# Antibody Fv variants against a tetratricopeptide repeat protein

The target was a tetratricopeptide repeat protein from Bacilli: MFKGLFKKRNSHVPKKEENQTPETKPARDPEELKQELHHLQQQLRQAEDGDKITILNNLGQIYQELGDADQAIQYFEKSLAEKEQFGSAYNGLLFLYDRKRQEAARAKNDDEIQKWVSKMDRLVDMSKRVMRSSLS

The starting Fv, numbered sequentially along each chain: VH: QVQLKESGPDLVQPSQTLSLTCTVSGFSLTDYSVHWVRQPPGKGLEWVGTLMYFGLPFYNSALKSRLSISRDTSKNQVFLKLSSLETEDTAMYYCTRVDQGPNGSWLSDYWGQGTSVTVSS VL: DIQMTQTTSSLSASLGDRVTFSCRASQDIQNYLNWYQQKPDGTVKLLIFYASRLYSGVPSRFSGSGSGTDYSLTIANLEQEDFATYFCQQGFIPLATFGSGTKLEIK

All structures and binding effects here were computed, and none was tested experimentally.

## Heavy-chain loops and the light-chain rim

With asparagine in place of heavy Tyr32, predicted binding was essentially unchanged. Neither side chain held a steady target contact, and the starting design remained the incumbent.

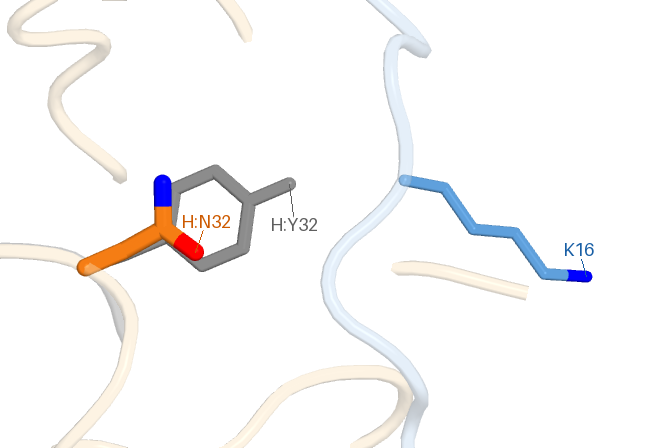
Asparagine in place of heavy Tyr32 near target Lys16, with the old side chain gray, the new one orange and the target blue. Here and below, any dashes link polar atoms that lie close in one sampled model; the text follows the consensus of the predictions, so the two can differ.

Tryptophan in place of heavy Tyr53, together with tyrosine in place of heavy Gly101, outperformed the incumbent in silico. Trp53 kept the contacts with target Arg9 and Leu94 and added Asp98 and Met120. Gly101 had only grazed target Phe95, whereas Tyr101 lay against target Glu23, and the pose shifted. The larger rings plausibly covered more surface, though neither could be credited alone. This variant became the incumbent.

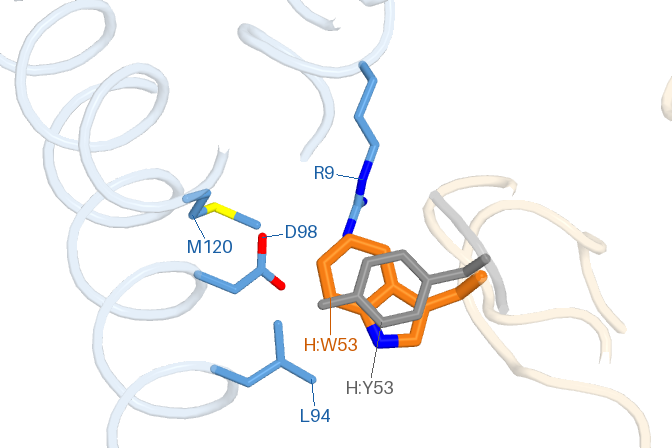
Tryptophan in place of heavy Tyr53, with target Arg9, Leu94, Asp98 and Met120.

Isoleucine in place of heavy Tyr59 and arginine in place of light Gln30 had a neutral predicted effect, and neither was kept. Ile59 brushed target Met131 from a previously idle position. Arg30 retained glutamine's hydrogen bonds to target Gln61 and Ser88 and added Asn58, but light Tyr32 lost its packing against target Ser88, perhaps offsetting the gain.

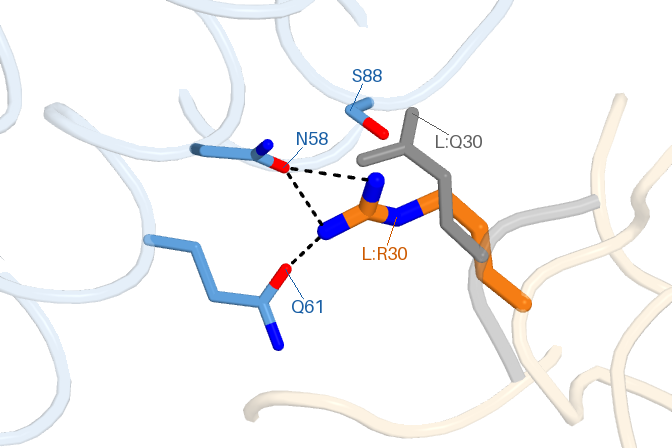
Arginine in place of light Gln30, with target Asn58, Gln61 and Ser88.

A variant with tryptophan in place of both heavy Phe54 and light Ile93 was a far poorer predicted binder. Phe54 had rested on target Leu94 and Val124, and Ile93 on target Phe86. Either site may have lacked room for an indole, but the variant could not be placed reliably, so its contacts were unknown.

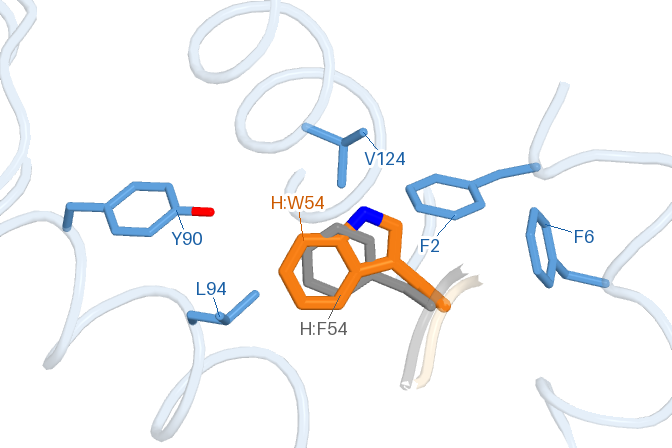
Tryptophan in place of heavy Phe54, overlaid on the earlier pose near target Tyr90, Leu94 and Val124.

Leucine in place of light Arg53 was expected to leave affinity about the same. A glancing contact with target Lys25 gave way to packing against target Ala27. Elsewhere, heavy Arg97 gained a salt bridge to target Glu17, while heavy Phe58 lost target Phe86. The incumbent stayed.

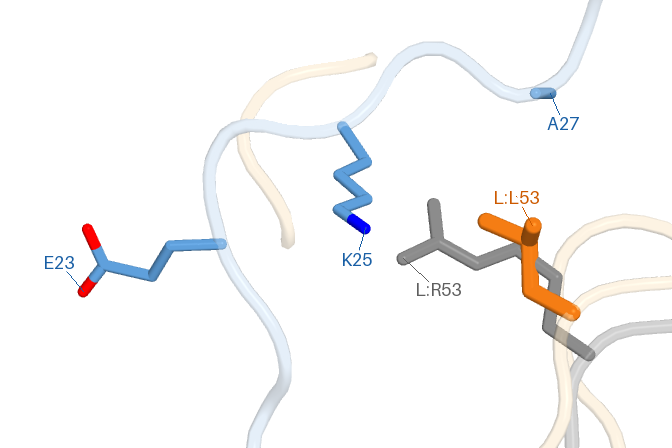
Leucine in place of light Arg53, with target Glu23, Lys25 and Ala27.

## CDR-H3 and the surrounding helical face

The predicted effect of leucine in place of heavy Gln100, with glutamate in place of light Gln30, was positive. Gln100 had hydrogen-bonded to the backbone of target Asn91, whereas Leu100 packed against target Leu94 and Phe95, a natural match for a nonpolar side chain. Glu30 kept the bond to target Ser88 but lost Gln61, and heavy Asp99 gained a salt bridge to target Lys16. Both edits entered the incumbent, their separate contributions unresolved.

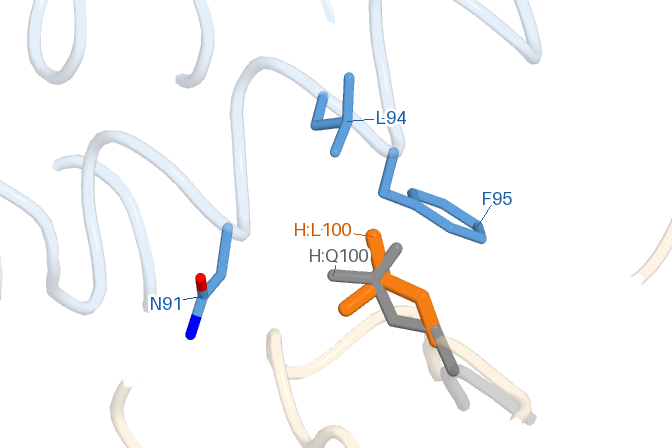
Leucine in place of heavy Gln100, with target Asn91, Leu94 and Phe95.

Threonine in place of heavy Arg97 plus alanine in place of light Ile93 underperformed badly in silico. Neither residue at heavy 97 touched the target steadily, while Ala93 scarcely reached target Phe86, which isoleucine had covered. The pose moved, and heavy Phe54 lost target Leu94. Reduced packing was one possible cause, and altered support for CDR-H3 another.

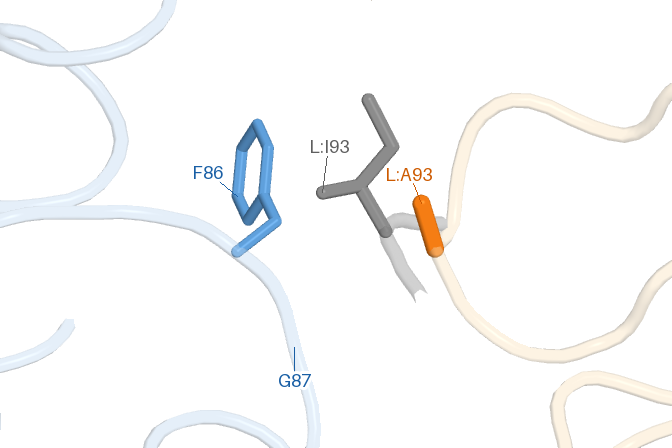
Alanine in place of light Ile93, with target Phe86 and Gly87.

Histidine in place of heavy Thr30 and glutamate in place of heavy Phe58 were expected to reduce affinity sharply. Heavy 30 had no stable contact either way. Phe58 had packed against target Ser127 and Met131, and Glu58 kept only the methionine, a poor partner for a carboxylate. That mismatch may have driven the pose shift, which separated heavy Leu100 from target Phe95.

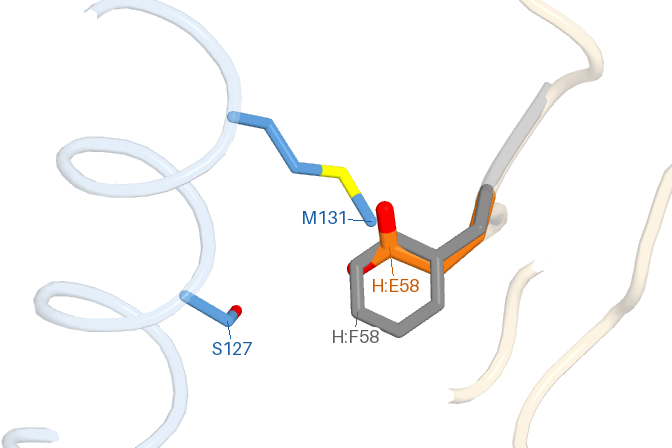
Glutamate in place of heavy Phe58 near target Ser127 and Met131, with the old binder overlaid on the new pose.

Aspartate in place of heavy Leu56, paired with arginine in place of light Gly91, performed on par with the incumbent in silico and was not retained. Asp56 turned packing against target Lys128 into a salt bridge, while Arg91, like glycine, only skimmed target Asn91. Heavy Gly104 and Trp106 lost their respective hydrogen bond and packing with that asparagine, possibly cancelling any benefit.

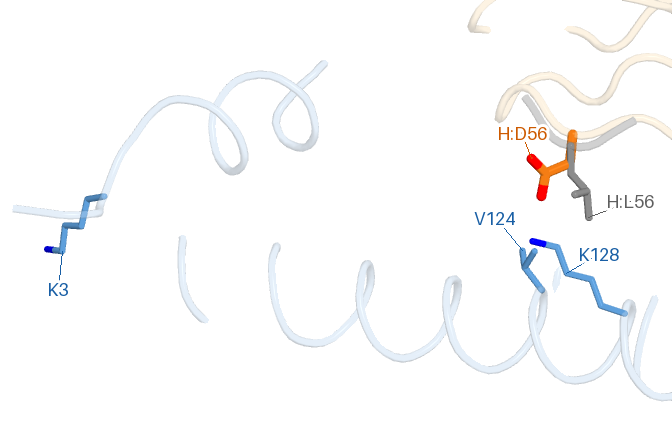
Aspartate in place of heavy Leu56, with target Val124 and Lys128.

With tryptophan in place of both heavy Leu100 and light Tyr32, the predicted effect was strongly negative. Trp100 held target Phe95 but lost Leu94. Trp32, lacking tyrosine's hydroxyl, kept neither the bond to target Gln61 nor the packing against Ser88. The pose shifted and contacts with target Asn91 fell away, suggesting that the extra bulk fitted poorly.

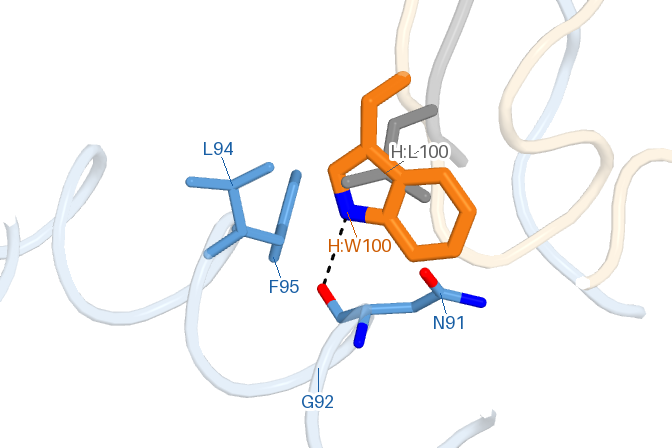
Tryptophan in place of heavy Leu100, with target Asn91, Leu94 and Phe95.

Isoleucine in place of heavy Gly104 and valine in place of light Ile93 made a much poorer predicted binder. Val93 still met target Phe86, but Ile104 lay against target Thr24 instead of making glycine's backbone hydrogen bond to Asn91. A branched residue may have disfavored the loop's earlier shape, since heavy Asp99 and Leu100 also lost contacts.

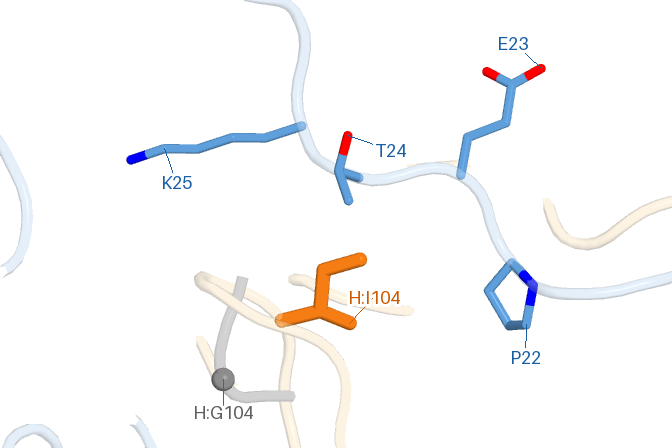
Isoleucine in place of heavy Gly104 near target Glu23, Thr24 and Lys25, with the old binder overlaid on the new pose.

Arginine in place of heavy Leu100, with proline in place of light Leu95, underperformed in silico. Light 95 made no steady contact before or after. Arg100 gave up target Leu94 and Phe95 for a salt bridge to Asp98, and heavy Gly104 and Trp106 lost contacts with target Asn91. The ion pair apparently did not repay those losses.

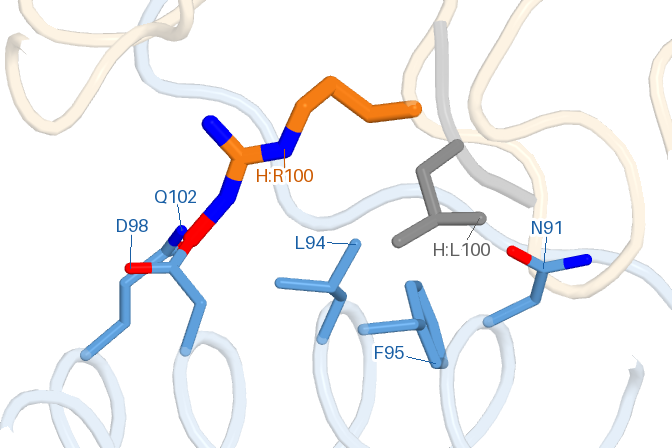
Arginine in place of heavy Leu100, with target Leu94, Phe95 and Asp98.

Phenylalanine in place of heavy Trp106 was expected to enhance affinity, and this variant became the incumbent. Tryptophan had hydrogen-bonded to target Asn91 and packed against it and Leu94, whereas phenylalanine kept only the Asn91 packing. However, the light Gly91 backbone now bonded to that asparagine, and heavy Asp31 reached target Pro14. The smaller ring may have let its neighbors settle closer.

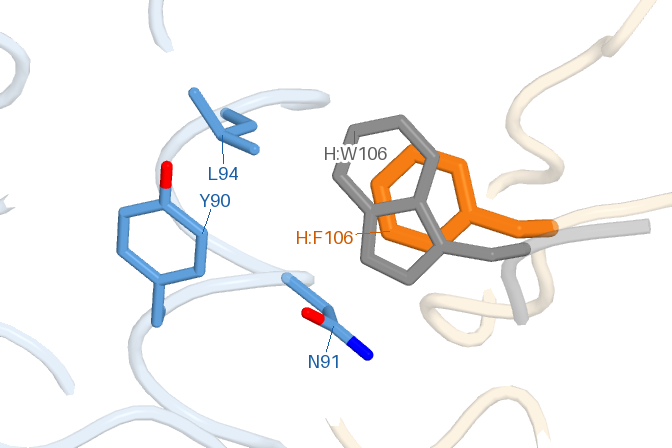
Phenylalanine in place of heavy Trp106, with target Tyr90, Asn91 and Leu94.

## The target's N-terminal loop and the CDR-H2 edge

The predicted effect was negative for tryptophan in place of heavy Tyr101 with phenylalanine in place of light Tyr55. Tyr101 had loosely touched target Gln20, Thr21, Pro22 and Phe95, while Trp101 settled on Pro22. Light 55 stayed out of steady contact. In the shifted pose, light Gly91 lost its bond to target Asn91, which may have contributed.

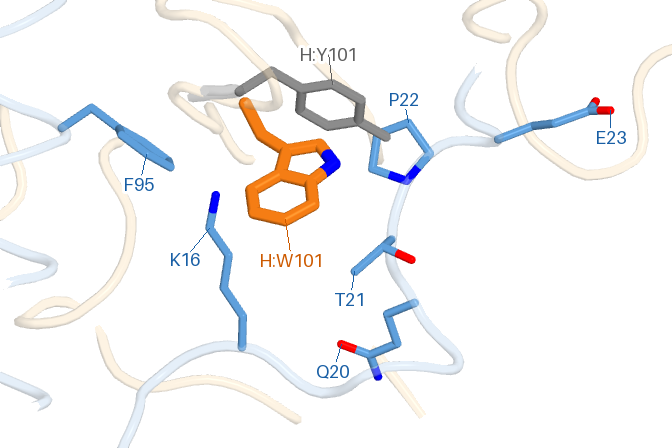
Tryptophan in place of heavy Tyr101, with target Gln20, Thr21, Pro22 and Phe95.

Isoleucine in place of heavy Tyr32, again with phenylalanine in place of light Tyr55, gave a poorer predicted binder. Tyr32, idle at the start, by now packed against target Lys16, and isoleucine did not. Light Arg53 also lost its salt bridge to target Glu23. Phe55 still made no steady contact but, being shared by both variants, could have been responsible indirectly.

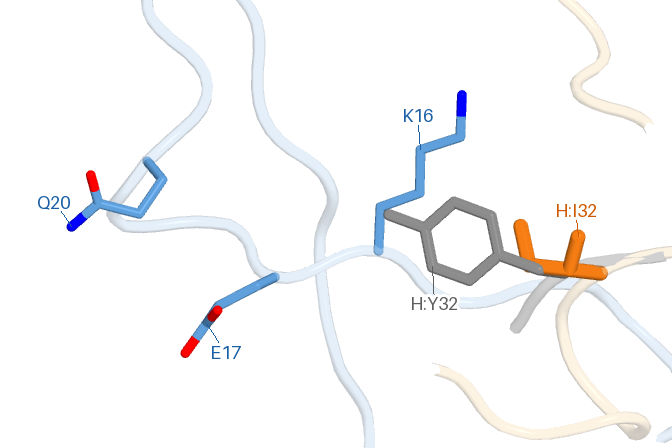
Isoleucine in place of heavy Tyr32, with target Lys16, Glu17 and Gln20.

Lysine in place of heavy Leu56 and glutamate in place of heavy Asp109 were expected to reduce affinity greatly. Leu56 had packed against target Lys128 and Met131, while Lys56 met Val124 instead. Glu109 grazed target Arg9, where aspartate had no steady contact. Repulsion from target Lys128 would fit both this result and the earlier tolerance of aspartate at heavy 56, though neither edit was isolated.

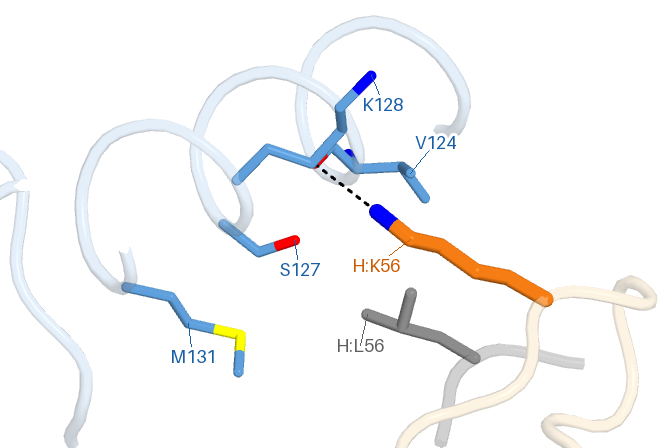
Lysine in place of heavy Leu56, with target Val124, Lys128 and Met131.

## The whole interface

The best design was the Phe106 variant, which also carried heavy Trp53, Leu100 and Tyr101 and light Glu30. It far outperformed the starting design in silico, with a confidently modeled interface.

Its sequence: VH: QVQLKESGPDLVQPSQTLSLTCTVSGFSLTDYSVHWVRQPPGKGLEWVGTLMWFGLPFYNSALKSRLSISRDTSKNQVFLKLSSLETEDTAMYYCTRVDLYPNGSFLSDYWGQGTSVTVSS VL: DIQMTQTTSSLSASLGDRVTFSCRASQDIENYLNWYQQKPDGTVKLLIFYASRLYSGVPSRFSGSGSGTDYSLTIANLEQEDFATYFCQQGFIPLATFGSGTKLEIK

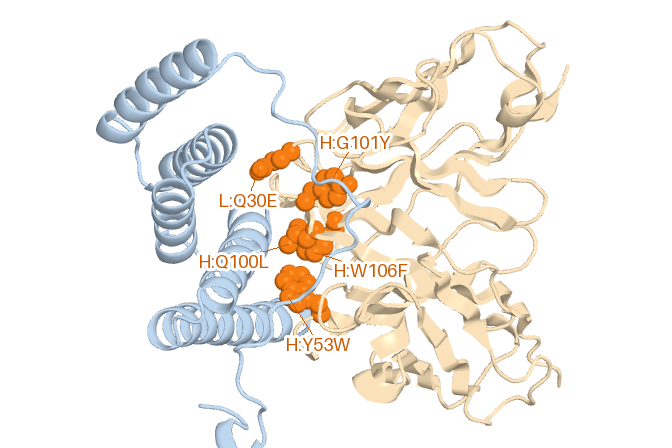
The final complex, with the target pale blue, the binder pale orange and side chains differing from the start as orange spheres.

The predictions favored nonpolar coverage of the target's helices: aromatics at heavy 53 and 54 around target Leu94, leucine at heavy 100 against Leu94 and Phe95, phenylalanine at heavy 58 on Phe86 and Met131, and isoleucine at light 93 on Phe86. Target Asn91 was best served by backbone hydrogen bonds from heavy Gly104 and light Gly91, with phenylalanine at heavy 106 alongside. Polar partners completed the rim: light Tyr32 for target Gln61, light Glu30 for Ser88, heavy Asp99 for Lys16 and light Arg53 for Glu23.

The models argued against charge at heavy 58 or 100, lysine at heavy 56, branching at heavy 104, replacing light Ile93, and tryptophan at heavy 54, 100 or 101 or light 32. These cautions all came from paired edits, so the preference for phenylalanine over tryptophan at heavy 106 remained the best isolated prediction.